# Editing a nanobody against a DUF192 domain-containing protein

Target, a DUF192 domain-containing protein: MKHAHLIHRGERRGVKVEVANTPFERMRGLLGRAGLDTDRALWLEACNAVHTFGMRFPIDVVFIDRRGCVLSVHYNVARARMLVCWRARSTLEMRAHAAQAWCIEVGDMLEWSASS

Starting nanobody, numbered sequentially along the chain: DVQLVESGGGLVQPGGSLRLSCAASGRTISNFLMGWFRQAPGKEREFVVAIEPDGSTTDAVSLEGRFTISRDNAKNTVYLQINSLRPEDTAVYYCASREGRGHFRGNVERLFDYWGQGTLVTVSS

The predicted pose of the binder on its target:
């Protein structure tokens, strides 16, 4: 996966992002991981739905439209849940409560920039 | 194979209610994720609601409780109850299914393997 930094409200945050932009990378997701640090996230391109079946920990899920605008934020999503946001073009997955900790809110602009 | 046949569409007045049916054949759907989509003229097909084998449901947030999915495993049938019908609910409604539960990340339409032919709901004034 590509490694990047989260850009939030036009500013680079201390959140390191893995970008999944192939069908295999998206389907793999966080499956098999024991957890995720608060300063790490998974950015899923071409993604408007997630199902957390097989996950080992809860997550926050952020749905993002084609312009990078946050459409919805779902906190502390339990395992084996399905979420859909039909307008989304990308999805950001974070450790449970991390979206709140980083003050990510509906209407915010999110994007990523490749690591250097 | 699973075949899905929708019924119950038609012309309805605003504020009315309608129940759509999706009869499945070929396979028992008790272990299937079942869902409803719709496509209005000139728009992309959009997700409406889904029901898991365990009875849990997921709906599109923008439809705020007006759409209720249910299943009757004894009749091998899934229903969509549409309340407080509005002109913007005019669309072809599709039933869709996927066997089992699984980890998924992607476009919600790609989650579903089997699709019905659709039933037209027209809401007029």
């Amino acid at each position: 996966m590509k490694h990047a930094h989260l850009i939030h409200r036009g500013e680079r945050r201390g959140v390191k992002v893995e970008v999944a932009n192939t069908p295999f990378e998206r389907m793999r997701g966080l499956l098999g991981r024991a957890g995720l640090d608060t300063d790490r996230a998974l950015w899923l391109e071409a993604c408007n739905a997630v199902h957390t079946f097989g996950m080992r920990f809860p997550i926050d899920v952020v749905f993002i439209d084609r312009r990078g605008c946050v459409l919805s934020v779902h906190y502390n999503v339990a395992r084996a849940r399905m979420l859909v946001c039909w307008r989304a073009r990308s999805t950001l997955e974070m450790r449970a409560h991390a979206a709140q900790a980083w003050c990510i809110e509906v209407g915010d602009m999110l994007e990523w920039s490749a690591s250097s | 194979d699973v075949q899905l046949v929708e019924s119950g569409g038609g012309l309805v007045q605003p504020g009315g209610s309608l129940r759509l049916s999706c009869a499945a054949s070929g396979r028992t759907i008790s272990n299937f994720l079942m869902g409803w989509f719709r496509q209005a003229p000139g728009k992309e097909r959009e997700f409406v609601v889904a029901i898991e084998p365990d009875g849990s449901t997921t709906d599109a947030v923008s439809l705020e409780g007006r759409f209720t999915i249910s299943r009757d495993n004894a009749k091998n049938t899934v229903y969509l109850q549409i309340n407080s019908l509005r002109p913007e609910d005019t669309a072809v409604y599709y039933c869709a299914s996927r066997e089992g539960r699984g980890h998924f990340r992607g476009n919600v339409e790609r989650l579903f393997d089997y699709w019905g032919q659709g039933t037209l709901v027209t809401v007029s004034s």

Every structure and binding outcome here came from calculation, not experiment.

## Design 1: R101L

Predicted binding was essentially unchanged by R101L in CDR3, so the starting nanobody remained the running best. The arginine had rested against target F53, whereas leucine only grazed target H51 and F53, and binder F47 lost contact with target M82. The arginine's charge and reach therefore seemed dispensable.

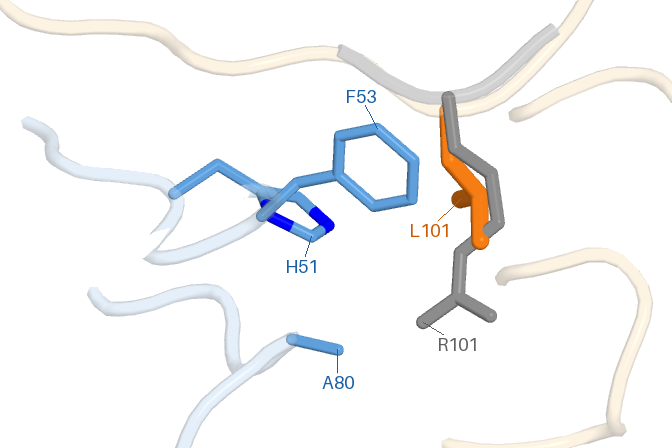
R101L is shown near target H51, F53 and A80, with the old side chain gray, the new one orange and target residues blue. Only one of the repeated predictions is pictured each time, with dashes for its possible hydrogen bonds; some don't hold up in repeat predictions, and the text doesn't count them.

## Design 2: F104L

The calculation strongly disfavored F104L in CDR3, and the edit was dropped. The phenylalanine had lain against target A49 while its backbone hydrogen-bonded to that of target H51. With leucine, the nanobody could not be placed reliably, suggesting that hydrophobicity alone was not enough beside this target strand.

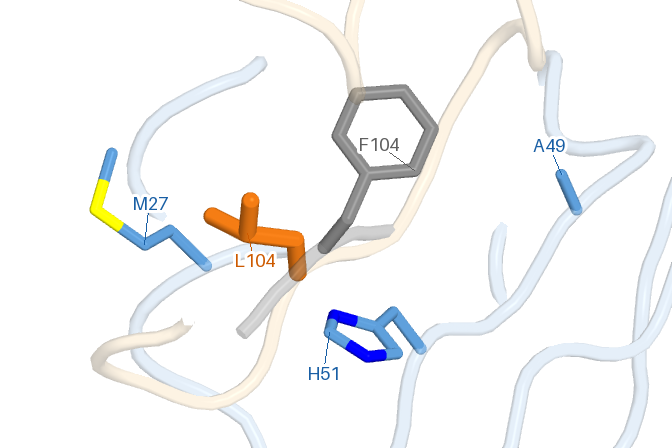
F104L is shown with target M27, A49 and H51.

## Design 3: G106T

G106T in CDR3 reduced predicted binding and was not kept. Threonine preserved the glycine's backbone hydrogen bonds to target N48 and A49, but the surrounding packing changed. Binder F104 gained contacts with target V50, H51 and M82, while binder F47 and L111 both lost M82. A branched side chain may have fitted only at its neighbors' expense.

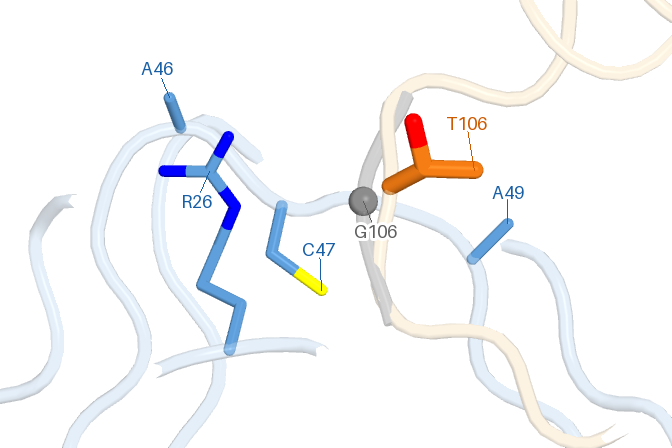
G106T appears among target R26, A46, C47 and A49.

## Design 4: L111T

Predicted binding was sharply reduced by L111T in CDR3, leaving the running best as it was. Leucine had leaned on target M82, but the smaller, polar threonine found no stable partner. The nanobody shifted: its L33 and F47 also left M82, and its E52 lost a hydrogen bond to target H51. New contacts from binder H103 and R105 apparently could not compensate for the disrupted hydrophobic cluster.

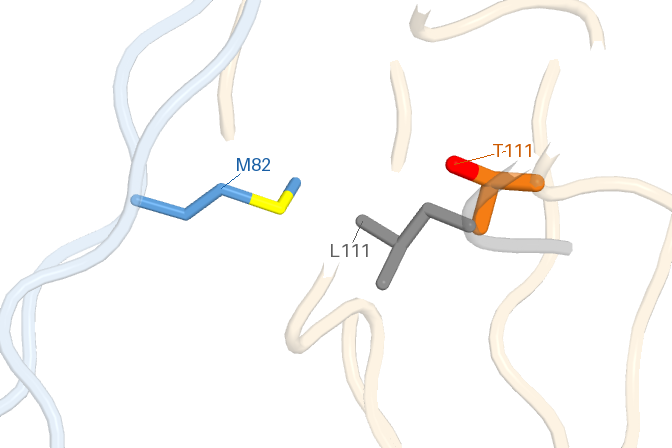
L111T is shown beside target M82.

## Design 5: G106M

G106M was strongly disfavored by the calculation and discarded. Where glycine had paired with the backbone of target N48 and A49, methionine gave no dependable model of the complex. Together with the threonine result, this suggested little room for a side chain where CDR3 met the strand.

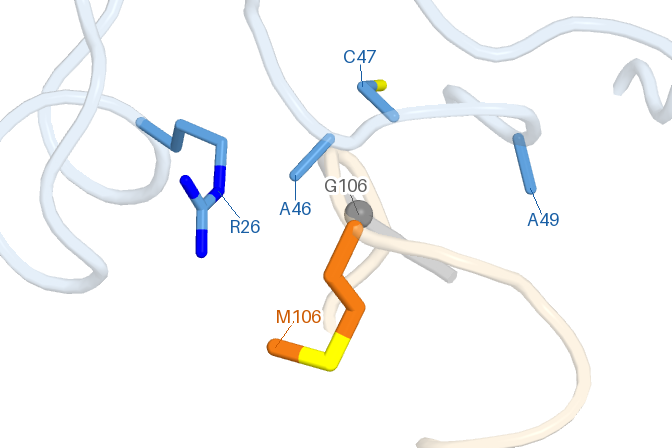
Target R26, A46, C47 and A49 are drawn around G106M.

## Design 6: F104H

With F104H, predicted binding was greatly reduced, so phenylalanine stayed. The original contacts with target A49 and H51 gave way to an uncertain binding arrangement. Histidine retained a flat aromatic ring, but a smaller and more polar one, which probably made it a poor substitute.

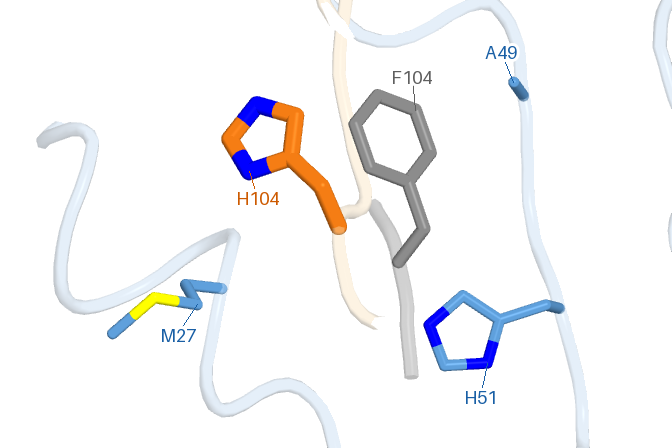
F104H appears alongside target M27, A49 and H51.

## Design 7: H103M

H103M in CDR3 left predicted binding about the same and was not adopted. Histidine had touched target M27 and L31 and hydrogen-bonded to the backbone of target M27 and F53. Methionine instead lay against target L31, G54 and M55 and bonded to F53 backbone to backbone, while binder R105 gained a backbone hydrogen bond to target R26. The exchange looked roughly even.

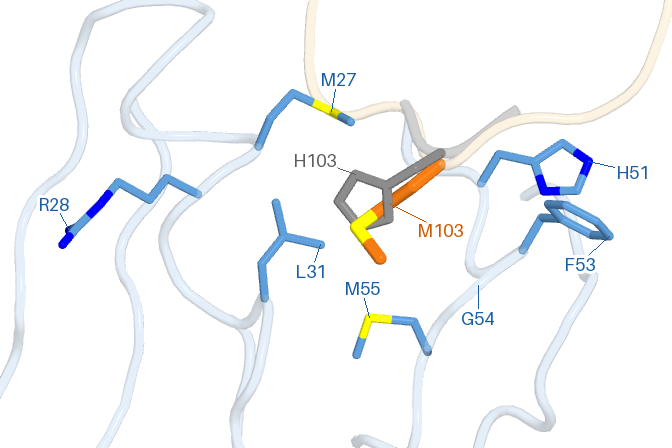
H103M is shown with target residues including M27, L31, F53, G54 and M55.

## Design 8: H103R

The calculation disfavored H103R, and it was set aside. Arginine contacted target H51 and F53 but gave up the histidine's hydrogen bonds and its packing with target M27 and L31. Binder E44 gained a salt bridge to target R89, yet binder L33, E52 and F104 lost contacts with target M82, H51 and A49, respectively. A long, charged side chain seemed ill suited to this largely nonpolar patch.

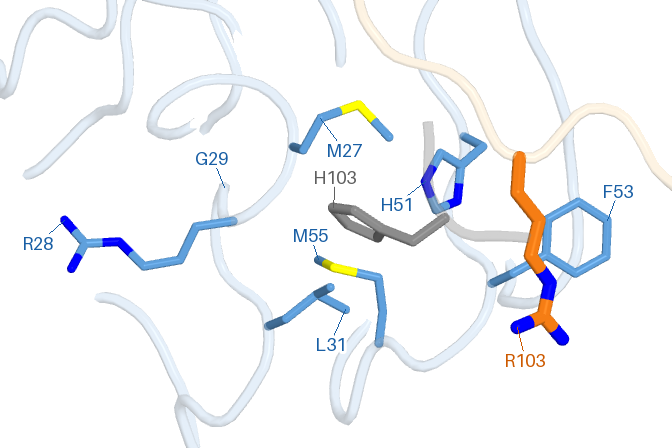
H103R appears with target residues including M27, L31, H51 and F53.

## Design 9: T58I

In CDR2, T58I reduced predicted binding and was not carried forward. Threonine had hydrogen-bonded to the backbone of target M82, whereas isoleucine, lacking a hydroxyl, offered only packing. The nanobody moved, gaining contacts with target W86 and H74 but losing those from its L33 and F47 to target M82 and from its E52 to target H51. The hydroxyl had probably helped hold the binder in register.

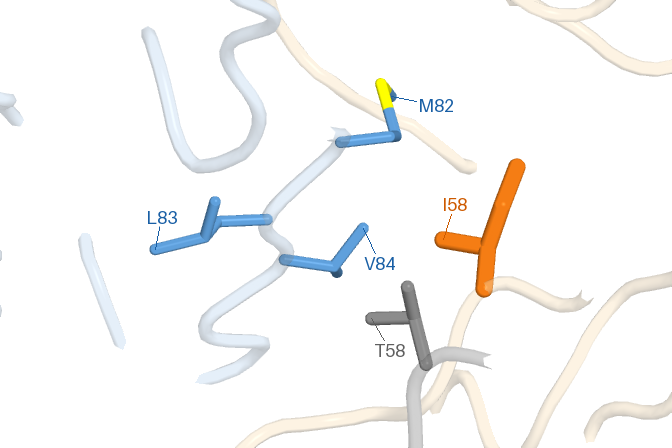
T58I is shown next to target M82, L83 and V84.

## Design 10: N107D

The calculation was indifferent to N107D in CDR3, and the running best stood. Asparagine and aspartate both merely brushed target A46 and N48, although binder F47 lost contact with target M82 after the edit. Adding negative charge without extra reach seemed to offer nothing.

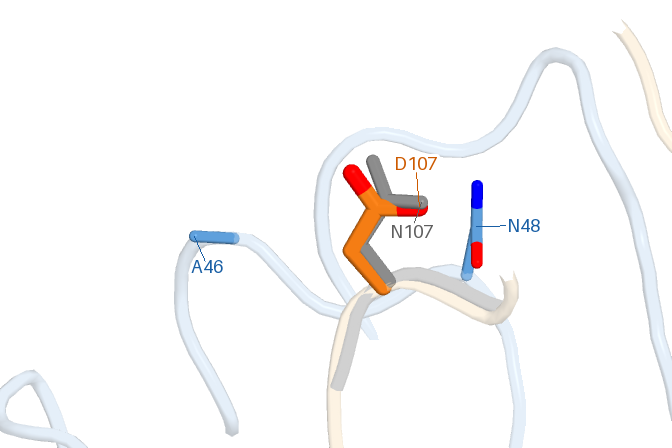
N107D is drawn with target A46 and N48.

## Design 11: F104V

F104V greatly reduced predicted binding and was rejected. The phenylalanine's fit along target A49 and H51 was replaced by a complex too uncertain to interpret. Since leucine, histidine and valine all fared this way, the position appeared to need a large, nonpolar aromatic ring.

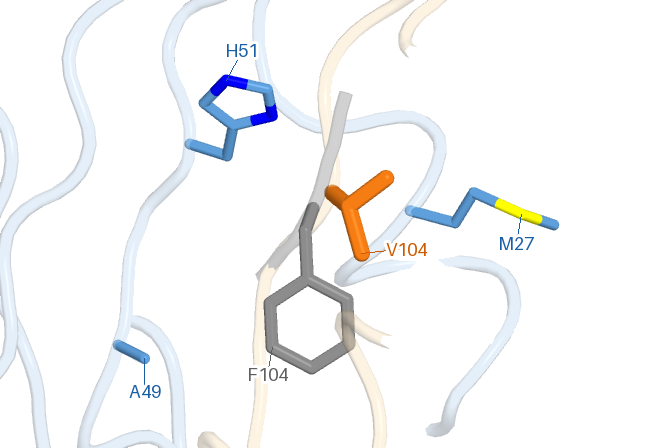
Target M27, A49 and H51 are shown around F104V.

## Design 12: N107R

N107R was favored by the calculation, and this design became the running best. Asparagine had only skimmed target A46 and N48, but the longer arginine settled against A46, and binder V108 gained contact with target W86. The extra packing plausibly explained the gain. Charge pairing did not, since the new arginine lay near the likewise positive target R89.

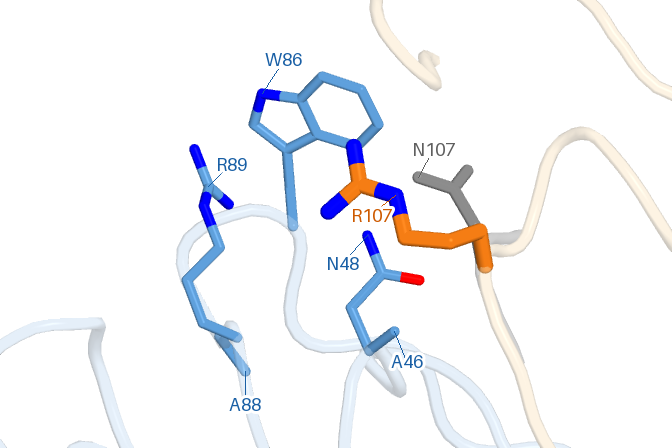
N107R is shown with target A46, N48, W86, A88 and R89.

## Design 13: L111V

Added to the N107R design, L111V was strongly disfavored by the calculation and dropped. Valine did not maintain the leucine's contact with target M82. Binder E52 lost its hydrogen bond to target H51, and binder R101 let go of target F53 and A80, though binder F37 and V61 made new contacts. Nonpolar valine thus fared like threonine, pointing to the leucine's length and shape as the likely requirement.

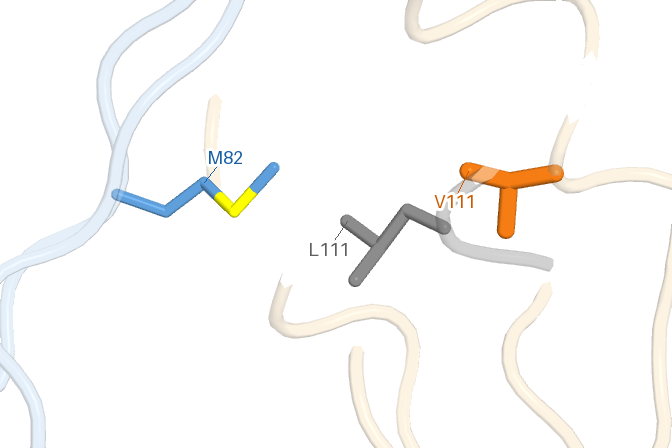
L111V is drawn beside target M82.

## Design 14: H103M

With N107R in place, H103M again left predicted binding effectively unchanged and was not kept. Here histidine had contacted target M27, L31 and M55 and hydrogen-bonded to the backbone of target M27 and F53. Methionine touched only target G54 and M55, and binder R105 lost its hydrogen bond to the backbone of target H51. The contacts did not explain why these losses were tolerated.

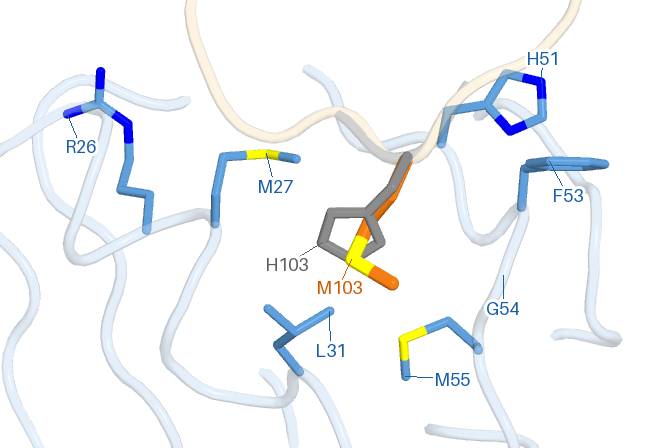
H103M appears among target residues including M27, L31, H51, G54 and M55.

## Design 15: H103Y

Predicted binding was improved by H103Y, which joined N107R in the running best. Tyrosine retained the histidine's packing against target M27, L31 and M55, and exchanged the hydrogen bonds to target M27 and F53 for one to the backbone of target L30. Its ring probably suited the nonpolar patch, with the hydroxyl extending its reach to that loop.

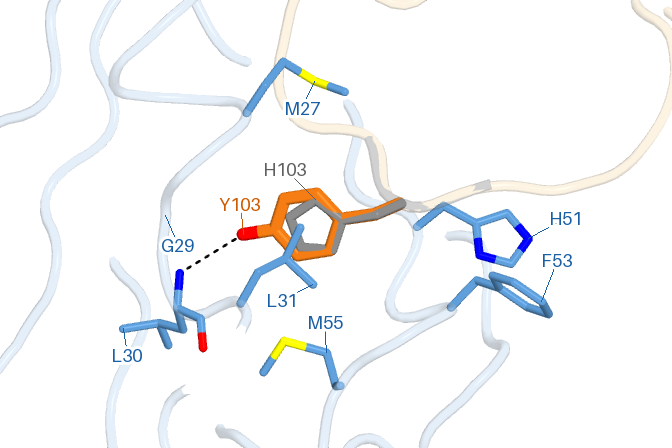
H103Y is shown with target residues including M27, L30, L31 and M55.

## The design carrying H103Y and N107R

The overall best design combined H103Y and N107R. The calculation strongly favored it over the starting nanobody and modelled its interface with confidence.

Final sequence: DVQLVESGGGLVQPGGSLRLSCAASGRTISNFLMGWFRQAPGKEREFVVAIEPDGSTTDAVSLEGRFTISRDNAKNTVYLQINSLRPEDTAVYYCASREGRGYFRGRVERLFDYWGQGTLVTVSS

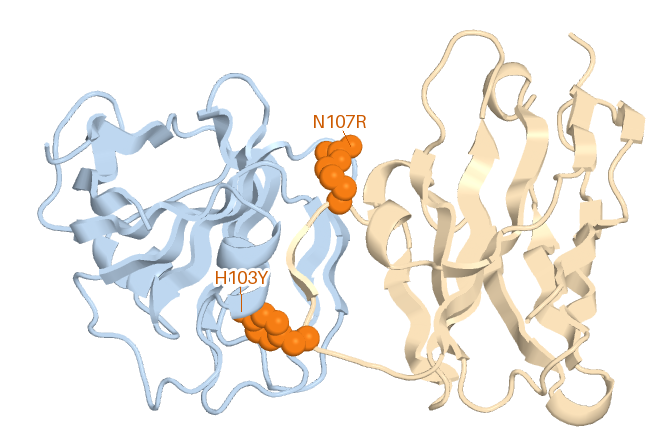
The whole final complex is shown with the target pale blue, the binder pale orange, and binder Y103 and R107 as orange spheres.

## What this target wants from a binder

The predictions favored a CDR3 whose backbone paired with the target strand from N48 to H51, with phenylalanine at binder position 104 and glycine at 106. Between them, binder R105 formed a salt bridge with target E93, though no edit tested its importance.

Around target M82, V84 and W86, the favored models placed the hydrophobic binder residues L33, F47, V108 and L111. Hydrogen bonds from binder T58 to the M82 backbone and from binder E52 to target H51 accompanied this packing.

The gains came at more tolerant binder positions: tyrosine at 103, offering a ring and a hydrogen bond, and arginine at 107, long enough to rest on target A46. The predictions argued against smaller or more polar residues at 104, added bulk at 106, short branched side chains at 111, loss of the hydroxyl at 58, and arginine at 103.